# Reading the interface of a minibinder for a DUF7793 protein

Our target is a DUF7793 domain-containing protein from Bacteroidota, and the sequence we use may be just one domain of it.

Target: MALHFRADGILHVNVITEQEVTAEQVKETVDFTKNILKGERVPHLITTEKPYVIPNNEAREYLASKHREEISCADAYILKSLAQKIIAKFYIRINKPRIPTNFFTDNDSAIIWLKTFI

Starting minibinder, 83 residues: VVRLPTERARRAFERYKRIAERLGIEISDDTLAALVLVAVYSGSWEIFRETLEELYREGYVKGVGRASRRAFERFKEEARRLL

Modelled complex:
């Protein structure tokens, strides 16, 4: 995963893998982010390079956990495919993330929404 | 071209596509990929069925002609067997 700290205080996470997103990958990113943020929580913008890349079951469970809440105050996901949209609905209903979580098809709408949490 | 993240998903895509073609189901590759990923990652007939019914209601999945619902029901039955 590639991380970019924006000047406006949003953390941009770009998922570059062509494979499924695993719990190990999510945990590594969360642990790295926690060390940098030192207890702060910031809004996150999450993008993927490929339209059919989604988190597996274990990864979704970790993303919905208290570990995610420790570094993020809101998550915005940019969706590129119908598959990602449908999985996003299941993520909300089944995994019930602990923080405000929303889905967008364009970056500008997501950034506007995320800035309401700054 | 649809590129799915695992061999299991790619194989399921080809099987579902063959079933859809045989039964006269109009479905885009993007919609079929979505259905396959739900099948692989949900682990639940109820979630899969709800997804299929919503896609049909919204027009992402169609049967040809007057027998559209019947073709859809046969597709749903055969797709269930691949779960």
């Amino acid at each position: 995963m590639a991380l970019h700290f924006r000047a406006d205080g949003i953390l941009h996470v770009n998922v570059i893998t062509e494979q499924e997103v695993t719990a190990e990958q999510v945990k590594e990113t969360v642990d790295f982010t926690k060390n940098i943020l030192k207890g702060e929580r910031v809004p996150h913008l999450i993008t993927t390079e490929k339209p059919y890349v989604i988190p597996n079951n274990e990864a979704r469970e970790y993303l919905a956990s208290k570990h995610r809440e420790e570094i993020s105050c809101a998550d915005a996901y940019i969706l590129k495919s119908l598959a990602q949209k449908i999985i996003a609905k299941f993520y909300i209903r089944i995994n019930k993330p602990r923080i405000p979580t929303n889905f967008f098809t364009d970056n500008d709408s997501a950034i506007i929404w995320l800035k309401t949490f700054i | 071209v649809v590129r799915l993240p695992t061999e299991r998903a790619r194989r399921a895509f080809e099987r579902y596509k063959r079933i859809a073609e045989r039964l006269g189901i109009e479905i885009s590759d993007d919609t079929l990929a979505a259905l396959v990923l739900v099948a692989v990652y949900s682990g639940s007939w109820e979630i899969f069925r709800e997804t299929l019914e919503e896609l049909y209601r919204e027009g992402y999945v169609k049967g040809v002609g007057r027998a559209s619902r019947r073709a859809f029901e046969r597709f749903k039955e055969e797709a269930r067997r691949l779960l």

The site has two sides. On one, the target's loops present Glu18, Gln19, Glu20, Tyr52, Ile54 and Asn56, with the helical Asn57 and Arg60 nearby. On the other, a helical surface presents the hydrophobic Leu82, Ala83, Ile86, Ile87, Phe90 and Ile94, along with Arg93.

Every structure and outcome here is a computer prediction, with no experiment to confirm it. We compare each variant with the reference, the best design up to that point. The residues being changed always belong to the binder.

## Around the target's Leu82

We begin with Lys17→Arg and Tyr60→Arg. Lys17, in helix 1, makes no lasting contact with the target, while Tyr60 reaches from a loop to the target's Leu82. The variant ranks better and becomes the reference, so both arginines go forward.

Arg17 stays clear of the target, and the binder's Arg60 still lies against Leu82, as the long hydrocarbon stem of arginine allows. Elsewhere, Val38 loses the target's Phe90, and Tyr41 loses a backbone hydrogen bond with the target's Asn57. These contacts do not explain the gain.

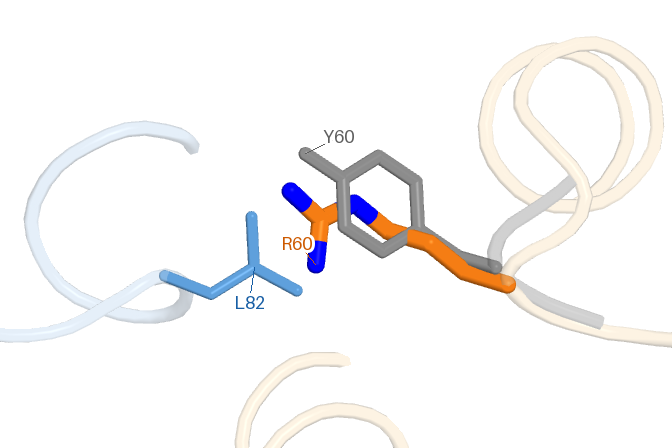
Tyr60→Arg beside the target's Leu82, with the old side chain in gray, the new one in orange and target residues in blue. These views use one predicted model apiece and draw its polar contacts as dashes; only those that persist from model to model count as bonds in the text.

Now take Pro5→Phe with Arg60→Trp. Pro5, in the N-terminal loop, rests on the target's Gln19 and Tyr52, and Arg60 rests on its Leu82. This pair ranks far worse.

The prediction finds no reliable placement for the binder, leaving no new contacts to read. Proline may help hold the loop in shape, or tryptophan may be too bulky, but we cannot separate the two.

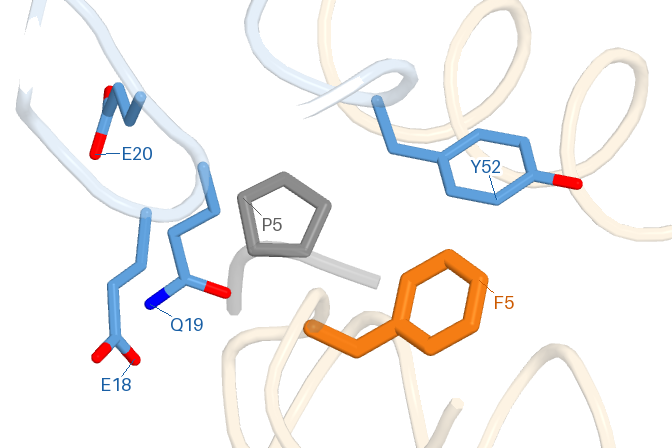
Pro5→Phe with the target's Glu18, Gln19, Glu20 and Tyr52.

Moving to helix 2, we combine Ala34→Tyr and Val38→Leu. Ala34 sits against the target's Leu82 and Ala83, and Val38 against its Ile86. The result is a far poorer predicted binder.

Again, the complex cannot be modelled with confidence. Both changes enlarge side chains on the same face of the helix, so crowding is a reasonable guess.

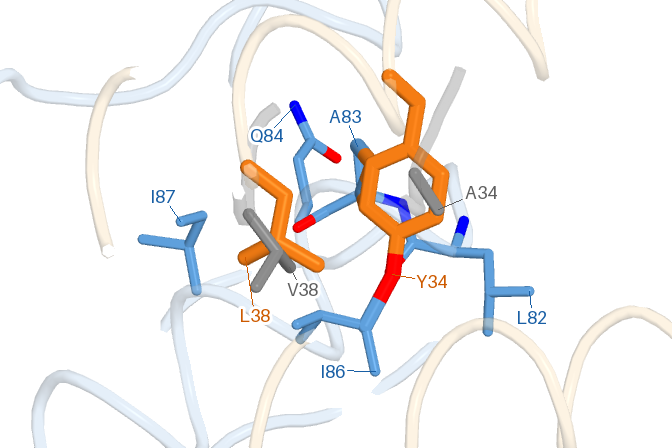
Ala34→Tyr and Val38→Leu facing the target's Leu82, Ala83, Ile86 and Ile87.

## The target's loops and their neighbors

Consider Thr6→Asn with Tyr41→Thr. Thr6 touches the target's Glu20. Tyr41, in helix 2, hydrogen-bonds to that same glutamate, lies against it and the target's Ile54 and Asn56, and makes a backbone hydrogen bond with the target's Arg60. Together, the changes rank worse.

Asn6 only grazes Glu20, and Thr41 keeps just Ile54. The binder's Ser42 trades its contact with the target's Phe90 for a backbone hydrogen bond with Asn57, and the binder's Glu50 picks up Phe90. Threonine is probably too short to span the patch that tyrosine covers, though Asn6 may share the cost.

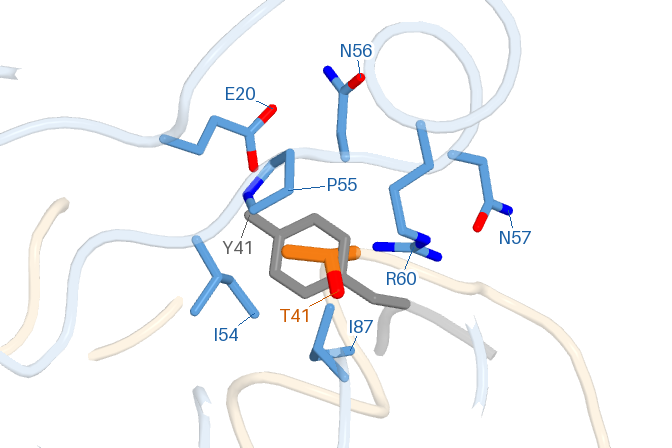
Tyr41→Thr among the target's Glu20, Ile54, Asn56, Asn57 and Arg60.

Next come Arg3→Ile and Arg60→Tyr. Arg3, in the N-terminal loop, sits near the target's Lys50, another positive charge, and the binder's Arg60 contacts Leu82. The variant is a poorer predicted binder.

Ile3 brushes the target's Tyr52, and Tyr60 meets Leu82 as it did at the start. Removing a likely repulsion is evidently not enough. Arginine at 60 may be preferable to tyrosine, as in the opening variant, but each comparison includes a second change.

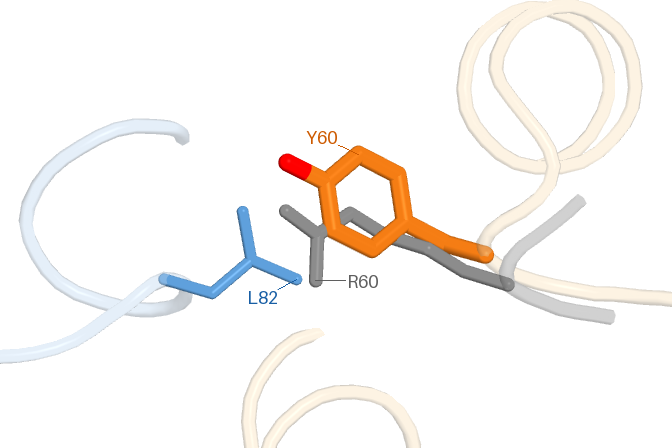
The binder's Arg60→Tyr next to the target's Leu82.

Back on helix 2, we pair Ala34→Ser with Leu37→Tyr. Ala34 contacts the target's Leu82 and Ala83, and Leu37 its Tyr52. Here the ranking is far worse.

Ser34 keeps both partners and Tyr37 adds the target's Ile54, but the binder shifts. Val38 gains the target's Ala83 and Ile87, while Pro5, Thr6 and Ala33 lose Gln19, Glu20 and Tyr52, respectively. The larger ring may push the binder out of position, and serine's hydroxyl may be unwelcome against a hydrophobic surface.

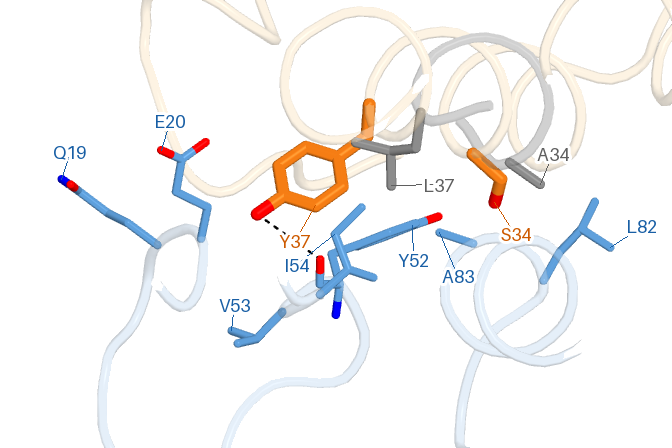
Leu37→Tyr and Ala34→Ser with the target's Tyr52, Ile54, Leu82 and Ala83.

## Along the target's helical surface

Our next changes are Val1→Tyr and Glu50→Gln. Val1 has no regular partner on the target, whereas Glu50, in helix 3, forms a salt bridge with the target's Arg93. This variant ranks worse.

Tyr1 finds no partner either, and Gln50 hardly reaches Arg93, although Tyr41 recovers its backbone hydrogen bond with the target's Asn57. Glutamine has nearly the shape of glutamate without the charge, so the missing salt bridge is the likeliest cause.

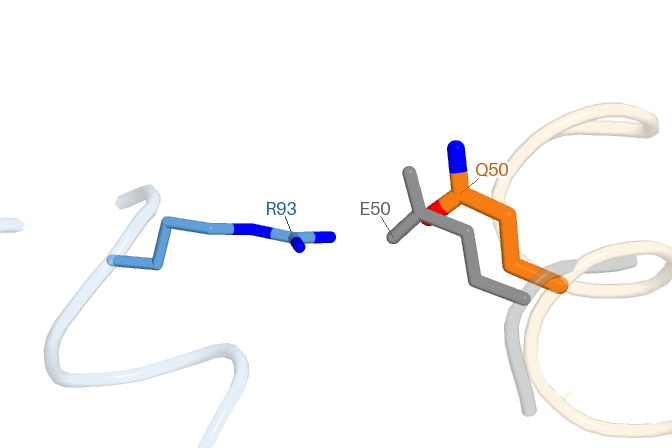
Glu50→Gln opposite the target's Arg93.

What about Asp30→Glu with Ile47→Val? Asp30, in helix 2, hydrogen-bonds to the target's Tyr52, and Ile47, in helix 3, contacts its Phe90 and Ile94. The ranking is essentially unchanged, and we keep the reference.

Glu30 gives up the hydrogen bond and lies against the target's Leu82, which the binder's Thr31 lets go. The shorter Val47 retains only Phe90. Either these contacts have some slack, or the two changes offset each other.

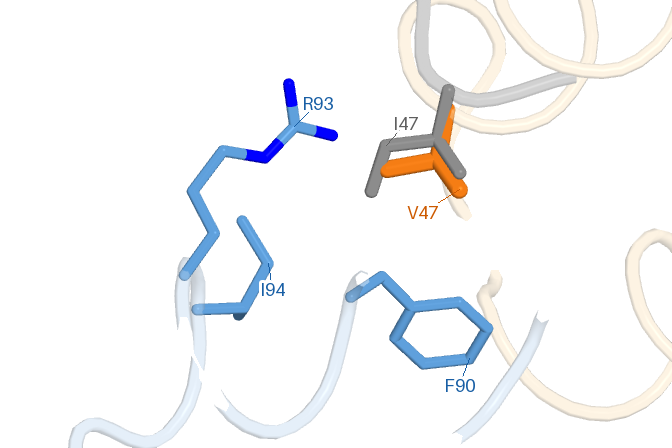
Ile47→Val near the target's Phe90, Arg93 and Ile94.

We turn to Leu37→Ile and Glu54→Leu. Leu37 leans on the target's Tyr52, and Glu54, in helix 3, makes a salt bridge with its Lys89. What emerges is a poorer predicted binder.

Ile37 leaves Tyr52 for the target's Ile54, Ala83 and Ile87, and Leu54 scarcely meets Lys89. Tyr41 gains the backbone hydrogen bond with Asn57, but Thr6 and Ser42 lose Glu20 and Phe90. Both the lost charge pair and the altered shape at 37 could contribute.

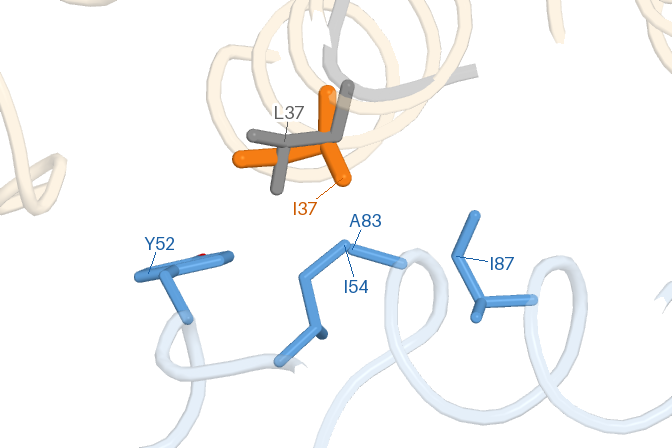
Leu37→Ile among the target's Tyr52, Ile54, Ala83 and Ile87.

## Helix 2 and the surrounding helices

Now we combine Tyr41→Phe and Leu55→Tyr. Tyr41 has its network with the target's Glu20, Ile54, Asn56 and Arg60, while Leu55, in helix 3, only skims the target's Leu82 and Ile86. The pair ranks far worse.

Phe41 still touches Glu20 and Ile54, but loses Asn56 and both hydrogen bonds. Tyr55 presses on Leu82 and Ile86, while Thr31 loses Leu82 and Ser42 loses Phe90. As with threonine at 41, the tyrosine's polar contacts are probably missed, and the ring at 55 may also disturb the fit.

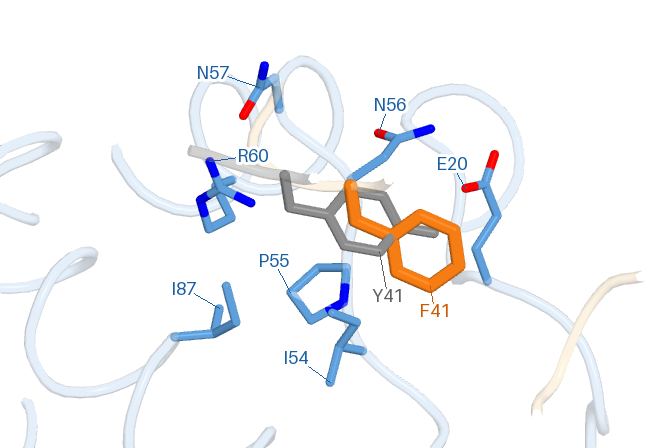
Tyr41→Phe with the target's Glu20, Ile54, Asn56 and Arg60.

Take Asp30→Asn with Val38→Leu. Asp30 hydrogen-bonds to the target's Tyr52, and Val38 contacts its Ile86. This one is a poorer predicted binder.

Both contacts survive, so they offer no explanation. Charge at 30 or the compact shape of valine could matter. Since the binder can still be placed with Leu38, suspicion for the earlier loss of placement falls more on Tyr34.

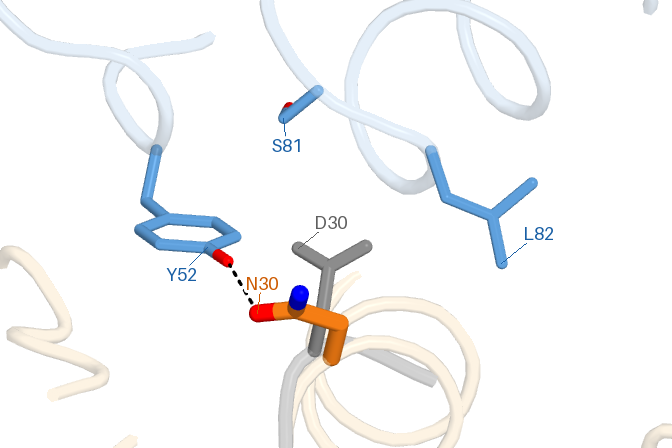
Asp30→Asn beside the target's Tyr52, Ser81 and Leu82.

In helix 4, we make Ala71→Arg and Ala79→Leu. Neither alanine has a persistent contact with the target. The variant ranks better, and with both changes it becomes our reference.

The new side chains have no steady target partners either, so contacts cannot account for this. They might support the binder's own fold, but that is conjecture.

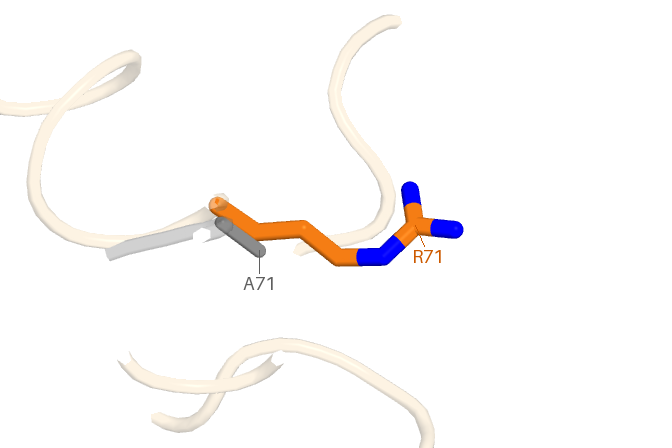
Ala71→Arg, with no target residue close enough to be drawn.

## Both sides of the site

On this reference we try Glu50→Asp and Arg60→Val. Glu50 pairs with the target's Arg93, and the binder's Arg60 touches Leu82. The predicted binder is far poorer.

Asp50 makes only glancing contact with Arg93, Val60 no longer holds Leu82, and Pro5 loses the target's Tyr52. Both replacements seem too short. Taken with the glutamine variant, this suggests that position 50 needs reach as well as charge.

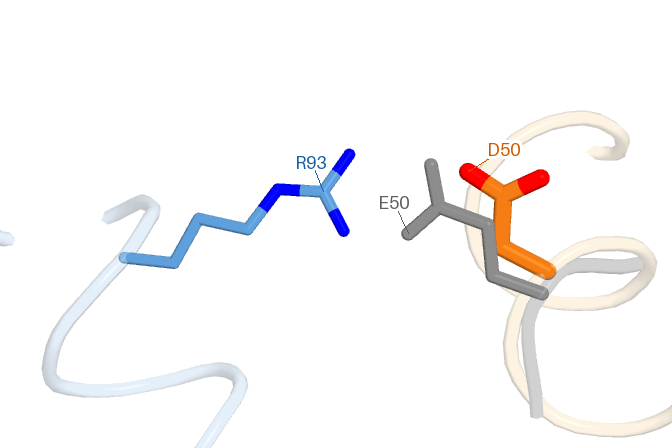
Glu50→Asp opposite the target's Arg93.

Next we pair Leu4→Thr with Leu55→Phe. Leu4 rests on the target's Tyr52, and Leu55 lightly touches its Leu82 and Ile86. These changes rank far worse.

Thr4 disengages, and the loop around it loosens: Val2 loses Tyr52, Pro5 loses Gln19 and Thr6 loses Glu20. Phe55 sits against Leu82 and Ile86, and Ser42 gains a backbone hydrogen bond with the target's Asn57. Leu4 may anchor the loop, though an aromatic ring at 55 has now accompanied a large drop twice.

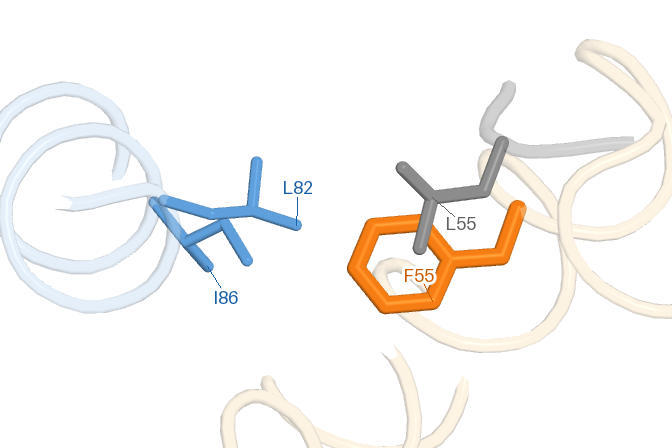
Leu55→Phe against the target's Leu82 and Ile86.

Consider Leu37→Phe with Val38→Thr. In this reference, Leu37 contacts the target's Tyr52 and Ala83, and Val38 its Ile86. We get a far poorer predicted binder.

Phe37 adds the target's Ile54 and Ile87, Thr38 swaps Ile86 for Phe90, and Pro5 loses Tyr52. As with Tyr37, a ring gathers extra contacts while the N-terminal loop gives some up, which suggests a strained fit. Threonine's hydroxyl on a hydrophobic surface may add to the cost.

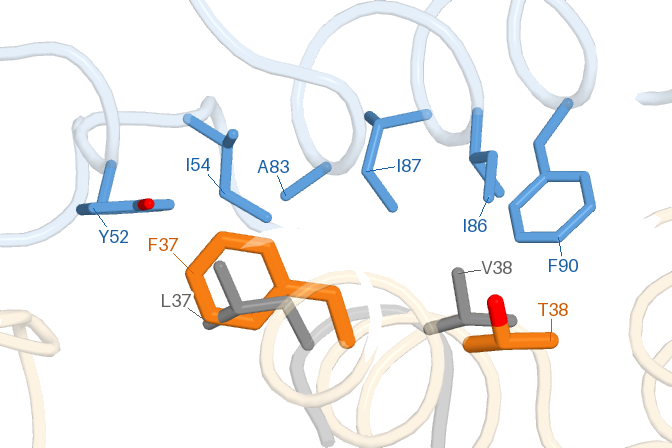
Leu37→Phe and Val38→Thr with the target's Tyr52, Ile54, Ala83, Ile86, Ile87 and Phe90.

Now take Val2→Lys and Ala34→Met. Val2 lies on the target's Tyr52, and Ala34 on its Leu82 and Ala83. The variant ranks far worse.

No trustworthy binding arrangement emerges. That echoes Tyr34 and suggests there is little room at this position, although the charge of Lys2 could also play a part.

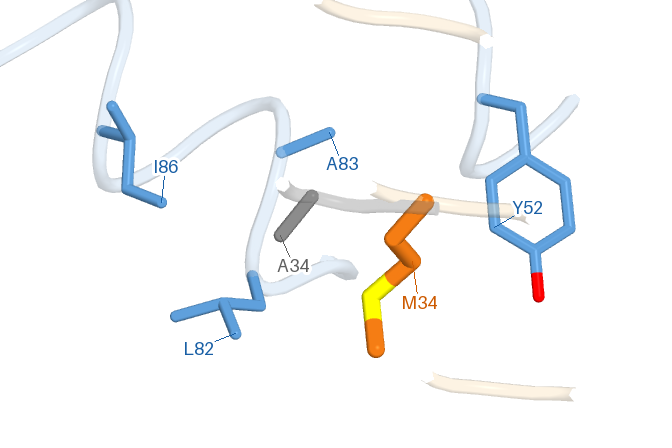
Ala34→Met facing the target's Tyr52, Leu82, Ala83 and Ile86.

## What this target wants

The best design overall carries Lys17→Arg, Tyr60→Arg, Ala71→Arg and Ala79→Leu. It ranks far better than the start, and its predicted interface is confident.

Final design: VVRLPTERARRAFERYRRIAERLGIEISDDTLAALVLVAVYSGSWEIFRETLEELYREGRVKGVGRASRRRFERFKEELRRLL

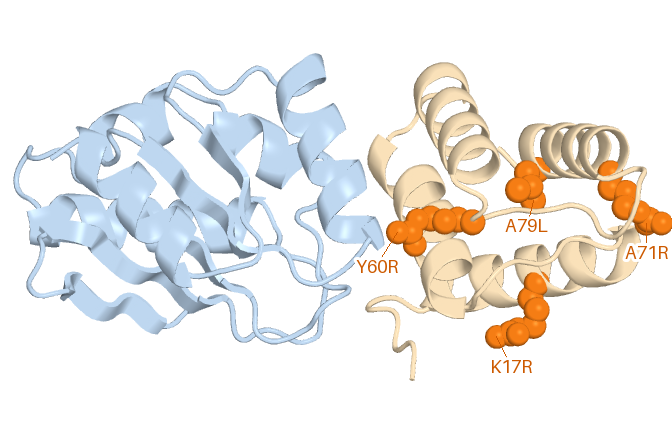
The final complex, with the target in pale blue, the binder in pale orange and side chains that differ from the start as orange spheres.

Of those changes, only the one at 60 touches the target. And because every variant changes two residues, the preferences we draw remain inferences.

The predictions favor a closely fitted helix 2: small, nonpolar Ala34 against the target's Leu82 and Ala83, Leu37 against Tyr52, and Val38 against Ile86. At 41 they favor tyrosine, whose ring covers Ile54 while its hydroxyl can bond to Glu20. Hydrophobic Val2, Leu4 and Pro5 hold the binder's N-terminal loop against the target's Tyr52.

Around this center, the predictions favor a long acidic side chain at 50 for the target's Arg93, and arginine at 60 to reach its Leu82. Keeping Glu54 also looks prudent, although its salt bridge is not among the final contacts. Positions 30 and 47 show some latitude, accepting glutamate and valine together.

The predictions argue against bulk or a hydroxyl at 34, aromatic rings at 37 or 55, polar replacements at 2, 4 or 38, and removing the tyrosine at 41 or the glutamate's charge and reach at 50. On this surface, they favor side chains that fit the existing arrangement over those that simply touch more of the target.